Tuning a minibinder against a GCN5 acetyltransferase

The target was the N-acetyltransferase GCN5 from Paeniclostridium sordellii.

Target sequence: MESLFSCFDKFNAGNYIIRHINENDYEDIYSIYGDAEVMKYDIGNLLKSLDEAKNSIETIHRGILNKWFIRWAIIDKYTYEFIGTIAFHHFEFDKHKVQIGYNLKKSYWRRGIMSDVLKLTIDYLQSNSLLETIEASIDDENVASVKLVEKLGFKLSNRENNKLIFTKKLI

Starting 66-residue minibinder: SERLRALLDRAENEPLTPPQIVDVMTEIEEAKEEVEESGGDPELVEEAERVIKRIMDDHLSHLFGR

Backbone model:
Amino acid sequence: MESLFSCFDKFNAGNYIIRHINENDYEDIYSIYGDAEVMKYDIGNLLKSLDEAKNSIETIHRGILNKWFIRWAIIDKYTYEFIGTIAFHHFEFDKHKVQIGYNLKKSYWRRGIMSDVLKLTIDYLQSNSLLETIEASIDDENVASVKLVEKLGFKLSNRENNKLIFTKKLI
Amino acid sequence: SERLRALLDRAENEPLTPPQIVDVMTEIEEAKEEVEESGGDPELVEEAERVIKRIMDDHLSHLFGR
Repeated sequence: MESLFSCFDKFNAGNYIIRHINENDYEDIYSIYGDAEVMKYDIGNLLKSLDEAKNSIETIHRGILNKWFIRWAIIDKYTYEFIGTIAFHHFEFDKHKVQIGYNLKKSYWRRGIMSDVLKLTIDYLQSNSLLETIEASIDDENVASVKLVEKLGFKLSNRENNKLIFTKKLI
Repeated sequence: SERLRALLDRAENEPLTPPQIVDVMTEIEEAKEEVEESGGDPELVEEAERVIKRIMDDHLSHLFGR
């Protein structure tokens, strides 16, 4: 799992490119995390300005440097648009386990994009990181995300307050 | 080891603003590495790791998505 924090070139996930977030992405970060509909289940964490988005990118870089968490950009391979992010957090290195998070810009919802991206990204992780378990913590009212992870083979394993914990074993 | 204990106590007992969160986590990580390199108390290192996780849960969850 620690290899996920190493330098890598971008990688392909079907019609999408997965790459590191850089300082020039701050407007796209704000368009996602400053959108109340995208952040419906995390509204207390809504970004309020472009400056907060710039600070968020610095925090992401420091997280990767210290092996605390990762956030990668999802790029449309053909339009070169920044369309969303995928994150890995709450690493349990001794258990080869990680939690995932993800978001798309609202205009890209309901097109099967996140399903395709997650499937191919998980395949990449299986091949390159010795990852054994992936978890997702999903608000119990977030039906779209629940259906998405169920389609990807995650199974409900626990419930904590208003969060459903879904688990997928990779080996 | 005294520095790490003090940082952990402050992190648990003082409110942190968004700019302070990553700086405090960084200081804890640096102090933890000093303890590891000097052959210090492994239980203190494990506590530092737990505190960093808790700070992330409490203050940085917006960076994780869903």

Every structure and every verdict on binding here came from computation, not from experiment.

The first mutant changed glutamate 29 to lysine in the binder's second helix, where the glutamate had hydrogen-bonded to the target's Trp68. The result was a large predicted gain, and this became the working design, the base for further substitutions. Lys29 lay against Trp68, while binder Pro18 reached target Thr59 and Pro19 reached Glu58 and Arg62. A long, positively charged side chain often suits an aromatic ring, which may have outweighed the hydrogen bonds lost here and at binder Thr26.

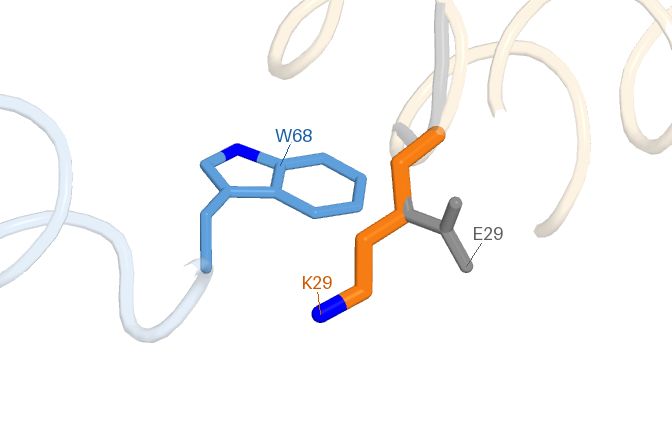
Glutamate 29 to lysine beside Trp68, with the old side chain in gray, the new one in orange and target residues in blue. Dashes in these pictures mark polar contacts in a single prediction; some don't hold up in repeat predictions, and the text doesn't count them.

Next came aspartate 23 to methionine in the second helix and aspartate 57 to asparagine in the third. Asp23 had formed a salt bridge with target Arg62, and Asp57 a hydrogen bond with target His90. The mutant ranked far lower, with no reliable placement on the target. Losing charged anchors on both helices was a plausible cause, though the effects could not be separated.

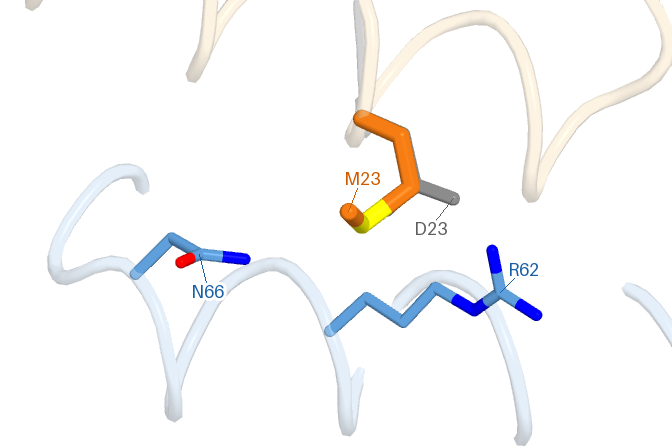
Aspartate 23 to methionine, overlaid on the earlier pose near target Arg62 and Asn66.

Changing lysine 29 to valine replaced the binder's long side chain on target Trp68 with a short, branched one. This gave a predicted loss. Valine still touched the ring, but binder Arg66 lost a backbone hydrogen bond to target Tyr102. Hydrophobic contact alone apparently could not replace lysine's reach and charge.

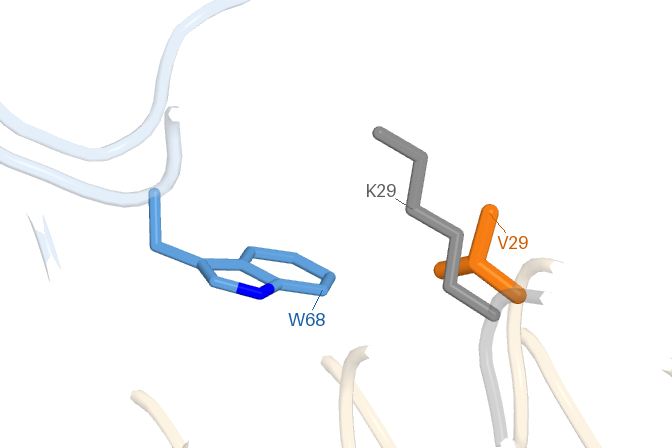
Lysine 29 to valine beside target Trp68.

Near the start of the second helix, proline 19 to glutamate altered a residue that rested on the target's Glu58 and Arg62. The mutant ranked lower. Glu19 only grazed Arg62, and neighboring Pro18 left target Thr59. The compact proline ring probably fitted better than a flexible acid, which Glu58 could also repel.

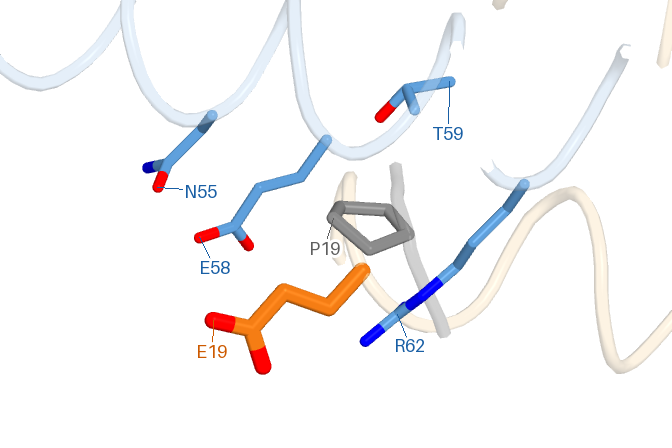
Proline 19 to glutamate near target Asn55, Glu58, Thr59 and Arg62.

Lysine 29 to tryptophan offered the target's Trp68 an aromatic partner in place of the lysine chain. A predicted loss followed. The rings met, but binder Pro18 and Pro19 lost their contacts with target Thr59 and Glu58. The bulk may have unseated the helix, and like valine, tryptophan lacked the positive charge.

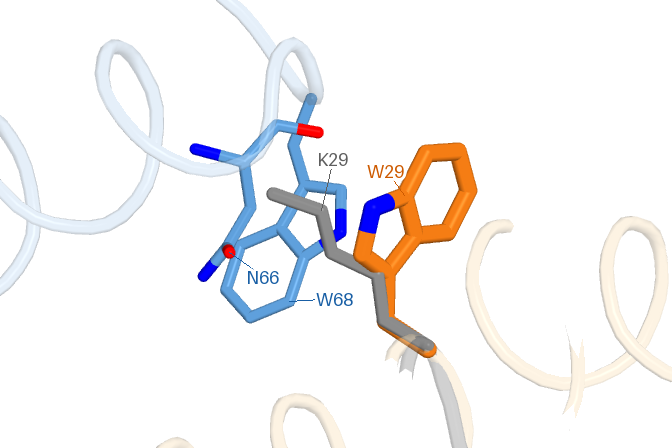
Lysine 29 to tryptophan near target Asn66 and Trp68.

In the third helix, methionine 56 to tyrosine changed a side chain lying against the target's Phe69 and His90. This mutant ranked higher and became the working design. Tyr56 kept both contacts, added Trp68, and hydrogen-bonded to the backbone of Trp68 and His90. Tyrosine seemed to meet two needs, with a ring for the aromatic surroundings and a hydroxyl for the exposed backbone.

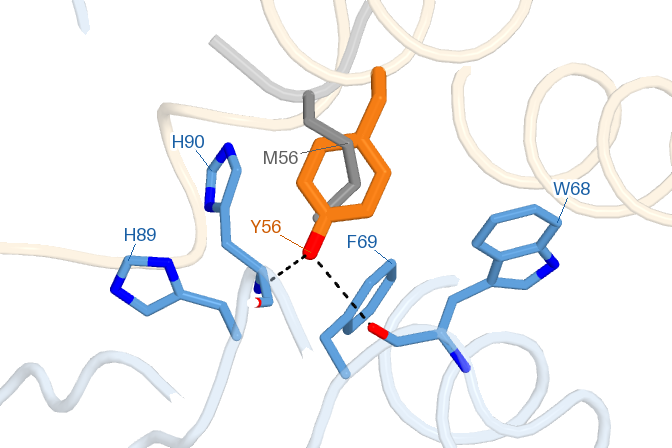
Methionine 56 to tyrosine among target Trp68, Phe69, His89 and His90.

The following mutant took tyrosine 56 to arginine, at the spot bridging target Trp68, Phe69 and His90. It produced a predicted loss. Arg56 touched and hydrogen-bonded to His90 but let go of the other two, suggesting that length and polarity were not enough without the ring.

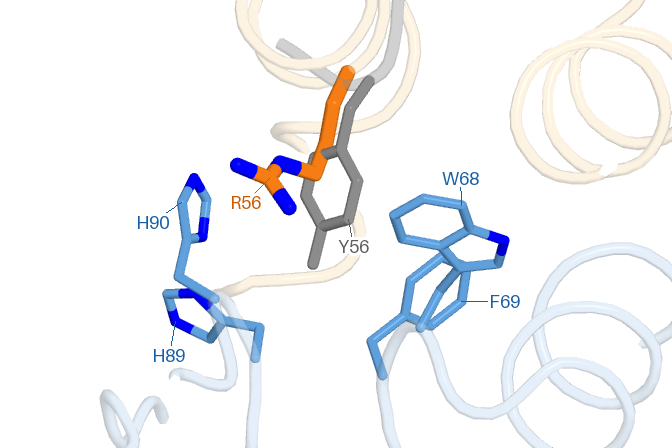
Tyrosine 56 to arginine among target Trp68, Phe69, His89 and His90.

Threonine 26 to serine was paired with leucine 63 to proline. Thr26, in the second helix, had touched target Asn66 and hydrogen-bonded to Trp68. Leu63, late in the third, had contacted Ser56, Thr59 and Phe69, with a backbone hydrogen bond to Arg71. The pair ranked lower. Serine preserved the threonine's contacts, whereas proline lost the leucine's and only brushed target Asp42. That made the helix-disrupting proline the likelier cause, although it was not tested alone.

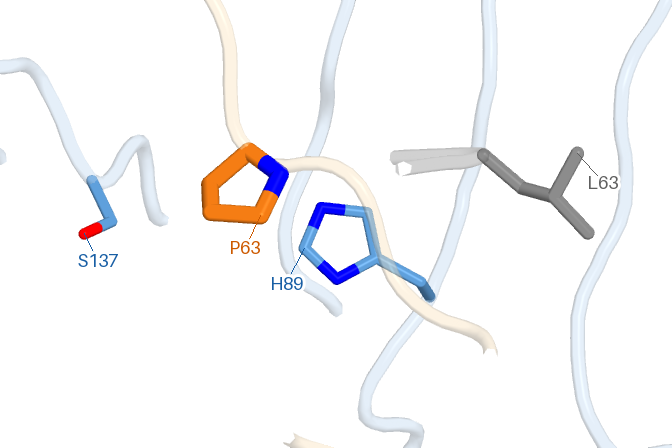
Leucine 63 to proline near target His89 and Ser137.

Another double mutant combined tyrosine 56 to alanine with phenylalanine 64 to tyrosine. Both sat in the third helix, Tyr56 spanning target Trp68, Phe69 and His90, and Phe64 lying against Phe69, His89 and His90. The predicted loss was large, and the binder shifted on the target. Ala56 touched only Trp68, Tyr64 moved to Tyr33 and Arg71, and the binder's Pro18 and Pro19 lost contacts. Both rings had left the Phe69 and His90 patch, which may have undone the pose.

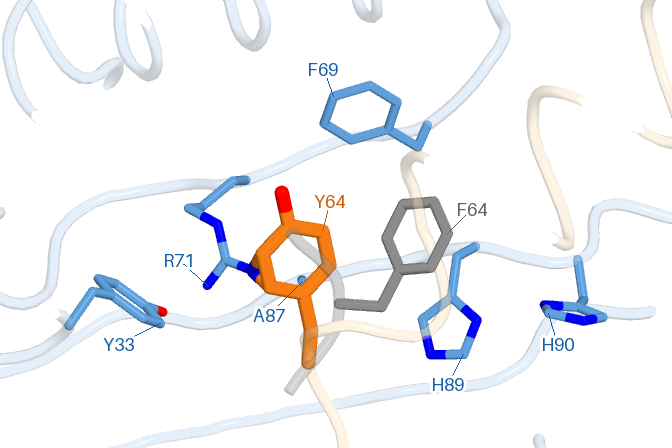
Phenylalanine 64 to tyrosine near target Tyr33, Phe69, Arg71, His89 and His90.

On its own, phenylalanine 64 to tryptophan enlarged the binder's ring against target Phe69, His89 and His90. The ranking was essentially unchanged, and the working design kept phenylalanine. Trp64 held the same partners and added a backbone hydrogen bond to Arg71, so the site seemed to tolerate the larger ring without rewarding it.

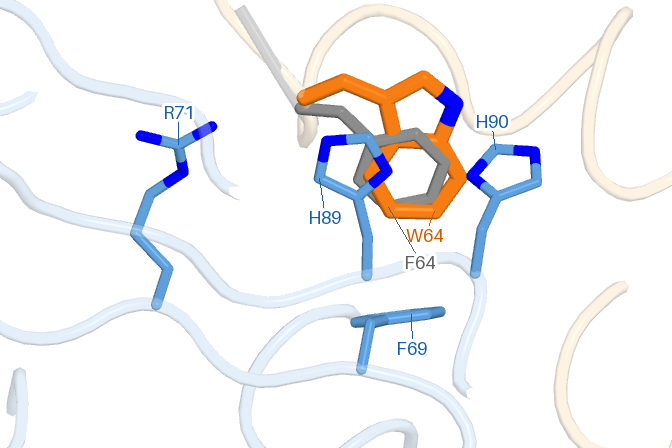
Phenylalanine 64 to tryptophan near target Phe69, Arg71, His89 and His90.

Back in the second helix, valine 22 to phenylalanine enlarged a residue tucked against the target's Arg62 and Phe69. This ranked far lower. Phe22 also reached Thr59, Gly63, Asn66 and Trp68, but binder Pro18 and Pro19 lost their hold on Thr59, Glu58 and Arg62. The ring probably acted as a wedge, gaining local contact while prying away the start of the helix.

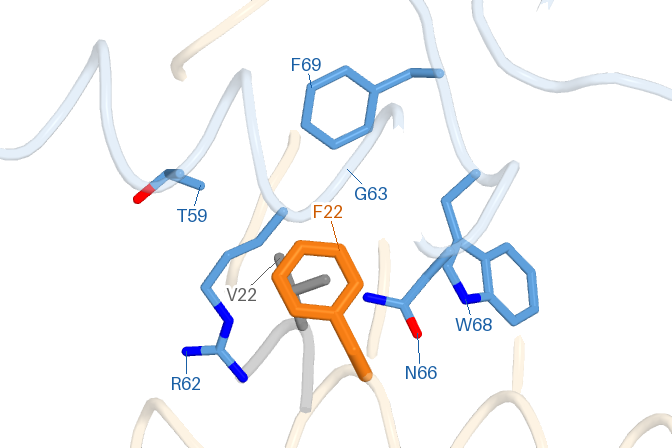
Valine 22 to phenylalanine among target Thr59, Arg62, Gly63, Asn66, Trp68 and Phe69.

Isoleucine 52 to proline changed a third-helix residue that touched target Trp68. It brought a large predicted loss. Pro52 still reached Trp68, but binder Tyr56, one turn along, lost that contact and its hydrogen bonds to the target backbone. Proline cannot donate a helical hydrogen bond, so it likely distorted the stretch that positioned the tyrosine.

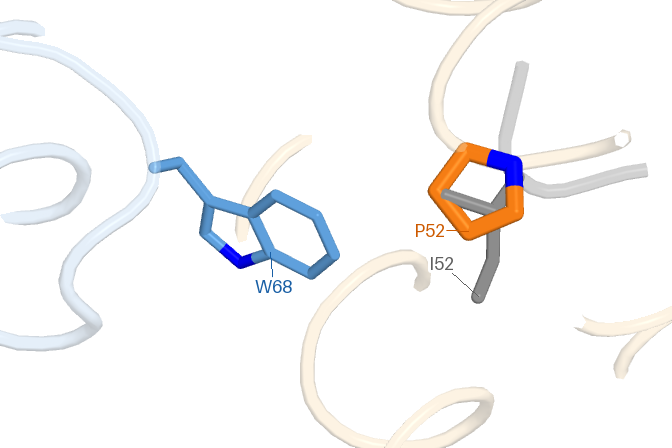
Isoleucine 52 to proline beside target Trp68.

Isoleucine 52 to valine came together with histidine 62 to phenylalanine. Ile52 had leaned on target Trp68, and His62, near the end of the third helix, on target Asn45. The mutant ranked higher, and both substitutions entered the working design. Val52 kept its contact, while Phe62 extended to Thr59 and Ile60 and made a backbone hydrogen bond to Arg71. Binder Leu63 gave up its own bond to Arg71 and moved onto His89. A more hydrophobic ring beside Ile60 could explain the predicted gain, but neither substitution was isolated.

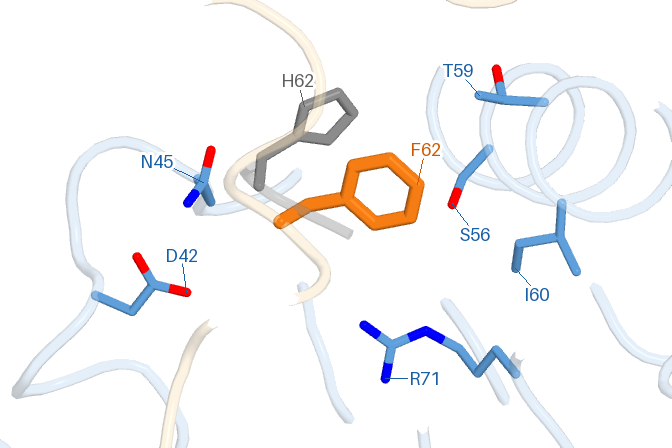
Histidine 62 to phenylalanine near target Asn45, Thr59, Ile60 and Arg71.

Tyrosine 56 to phenylalanine removed just the hydroxyl from the binder residue that bonded to the backbone of target Trp68 and His90. The outcome was a predicted loss. Phe56 stayed against Phe69 and His90 but lost the hydrogen bonds and the Trp68 contact, good evidence that the hydroxyl mattered in the model.

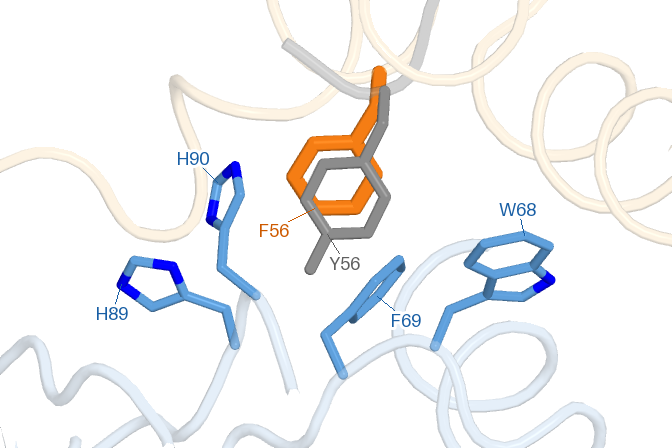
Tyrosine 56 to phenylalanine among target Trp68, Phe69, His89 and His90.

Tyrosine 56 to glutamine put a polar tip without a ring in the same site between target Trp68, Phe69 and His90. It ranked lower. Gln56 touched only His90, and contacts were reshuffled around binder Phe62 and Leu63. Taken with the other variants here, this suggested that the site favored ring and hydroxyl together.

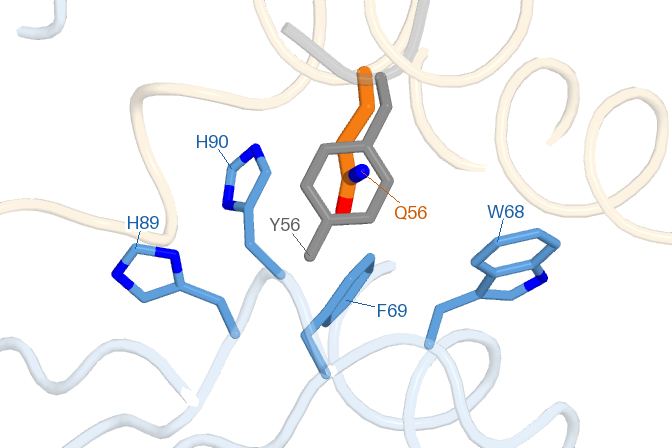
Tyrosine 56 to glutamine among target Trp68, Phe69, His89 and His90.

One turn along, leucine 60 to threonine shortened a binder side chain resting on target Phe69. There was a predicted loss. Thr60 still met Phe69, but binder Phe62, Leu63 and Arg66 lost contact with target Ile60, His89 and Tyr102, respectively. Threonine is smaller, more polar and less suited to a helix, and may have supported the binder's tail poorly.

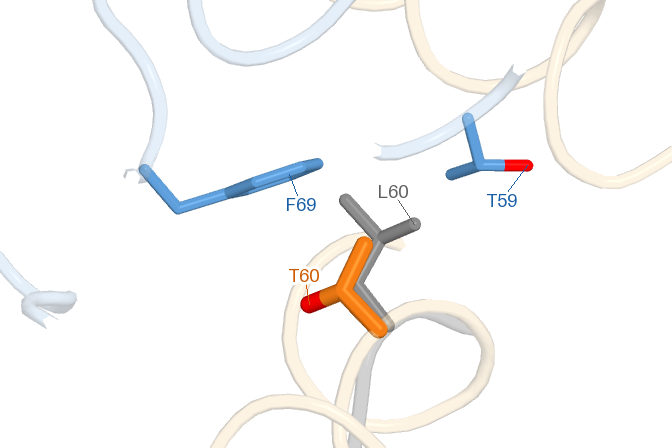
Leucine 60 to threonine near target Thr59 and Phe69.

Proline 18 to glutamate placed a charge at the start of the second helix, where the proline had touched target Thr59. The mutant ranked lower. Glu18 kept that contact and nothing else changed notably, so the contacts did not explain the result.

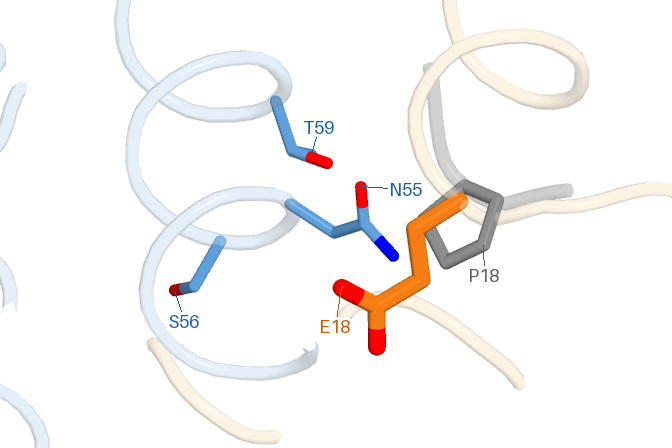
Proline 18 to glutamate near target Asn55, Ser56 and Thr59.

Glutamate 46 to alanine was combined with leucine 63 to tyrosine, both in the third helix. Glu46 had no lasting contact with the target, while Leu63 touched Phe69, Arg71 and His89 and hydrogen-bonded to His89 through its backbone. Together they gave a predicted loss. Ala46 stayed clear of the interface. Tyr63 left His89 for Ser56, Thr59 and Ile60, hydrogen-bonding to Thr59, and binder Phe62 moved toward target Tyr33 and Leu47. The larger ring may have crowded its neighbor, though an effect of the alanine could not be excluded.

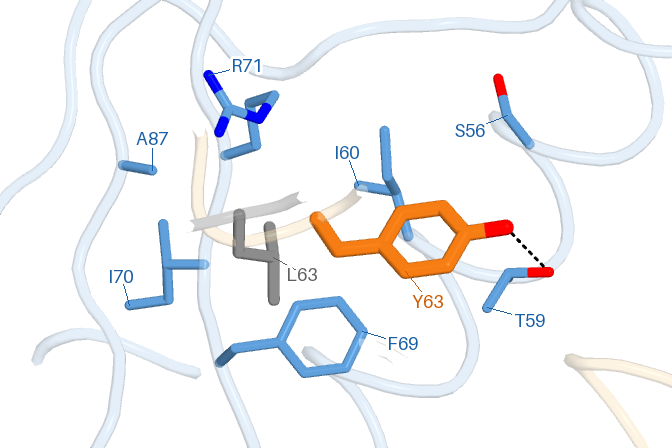
Leucine 63 to tyrosine near target Ser56, Thr59, Ile60, Phe69 and Arg71.

Proline 19 to phenylalanine was made along with leucine 60 to asparagine. The binder's Pro19 had rested on target Asn55, Glu58 and Arg62, and its Leu60 on target Phe69. This mutant ranked far lower and had no dependable modelled position. Bulk at one end of the interface and polarity at a hydrophobic contact could each have contributed.

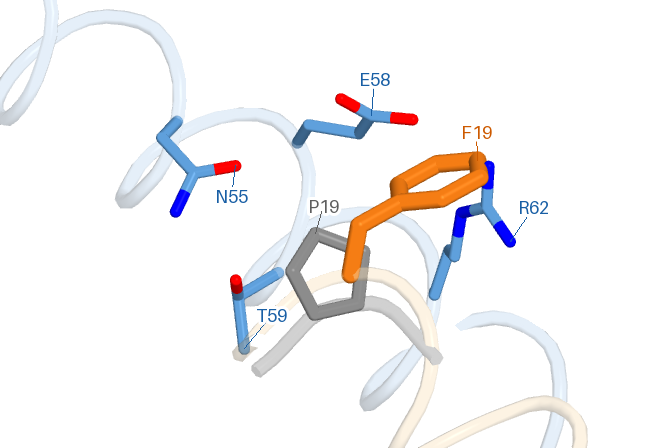
Proline 19 to phenylalanine, overlaid on the earlier pose near target Asn55, Glu58, Thr59 and Arg62.

The best design overall carried glutamate 29 to lysine, isoleucine 52 to valine, methionine 56 to tyrosine and histidine 62 to phenylalanine. It ranked far higher than the start, with a confidently predicted interface.

Final sequence: SERLRALLDRAENEPLTPPQIVDVMTEIKEAKEEVEESGGDPELVEEAERVVKRIYDDHLSFLFGR

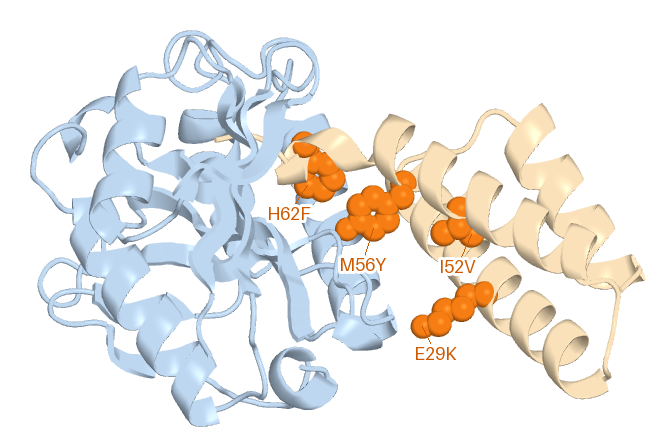
The final complex, with the target in pale blue, the binder in pale orange and side chains that differ from the start as orange spheres.

The predictions favored a binder built around the target's Trp68, Phe69 and His90. Binder position 56 did best with tyrosine, whose ring touched all three while its hydroxyl reached the backbone. Lysine was preferred at 29 against Trp68, leucine at 60 against Phe69, and either phenylalanine or tryptophan at 64 beside His89 and His90. Phenylalanine at 62, reaching Thr59 and Ile60, was favored in combination with valine at 52.

Along the target helix bearing Thr59 and Arg62, the predictions favored compact side chains: prolines at binder positions 18 and 19 and valine at 22. Binder Asp23, Asp57 and Leu63 looked worth keeping, though they were only changed in double mutants. The things to avoid were bulk at 22, glutamate at 18 or 19, proline within the third helix, and the loss of either ring or hydroxyl at 56.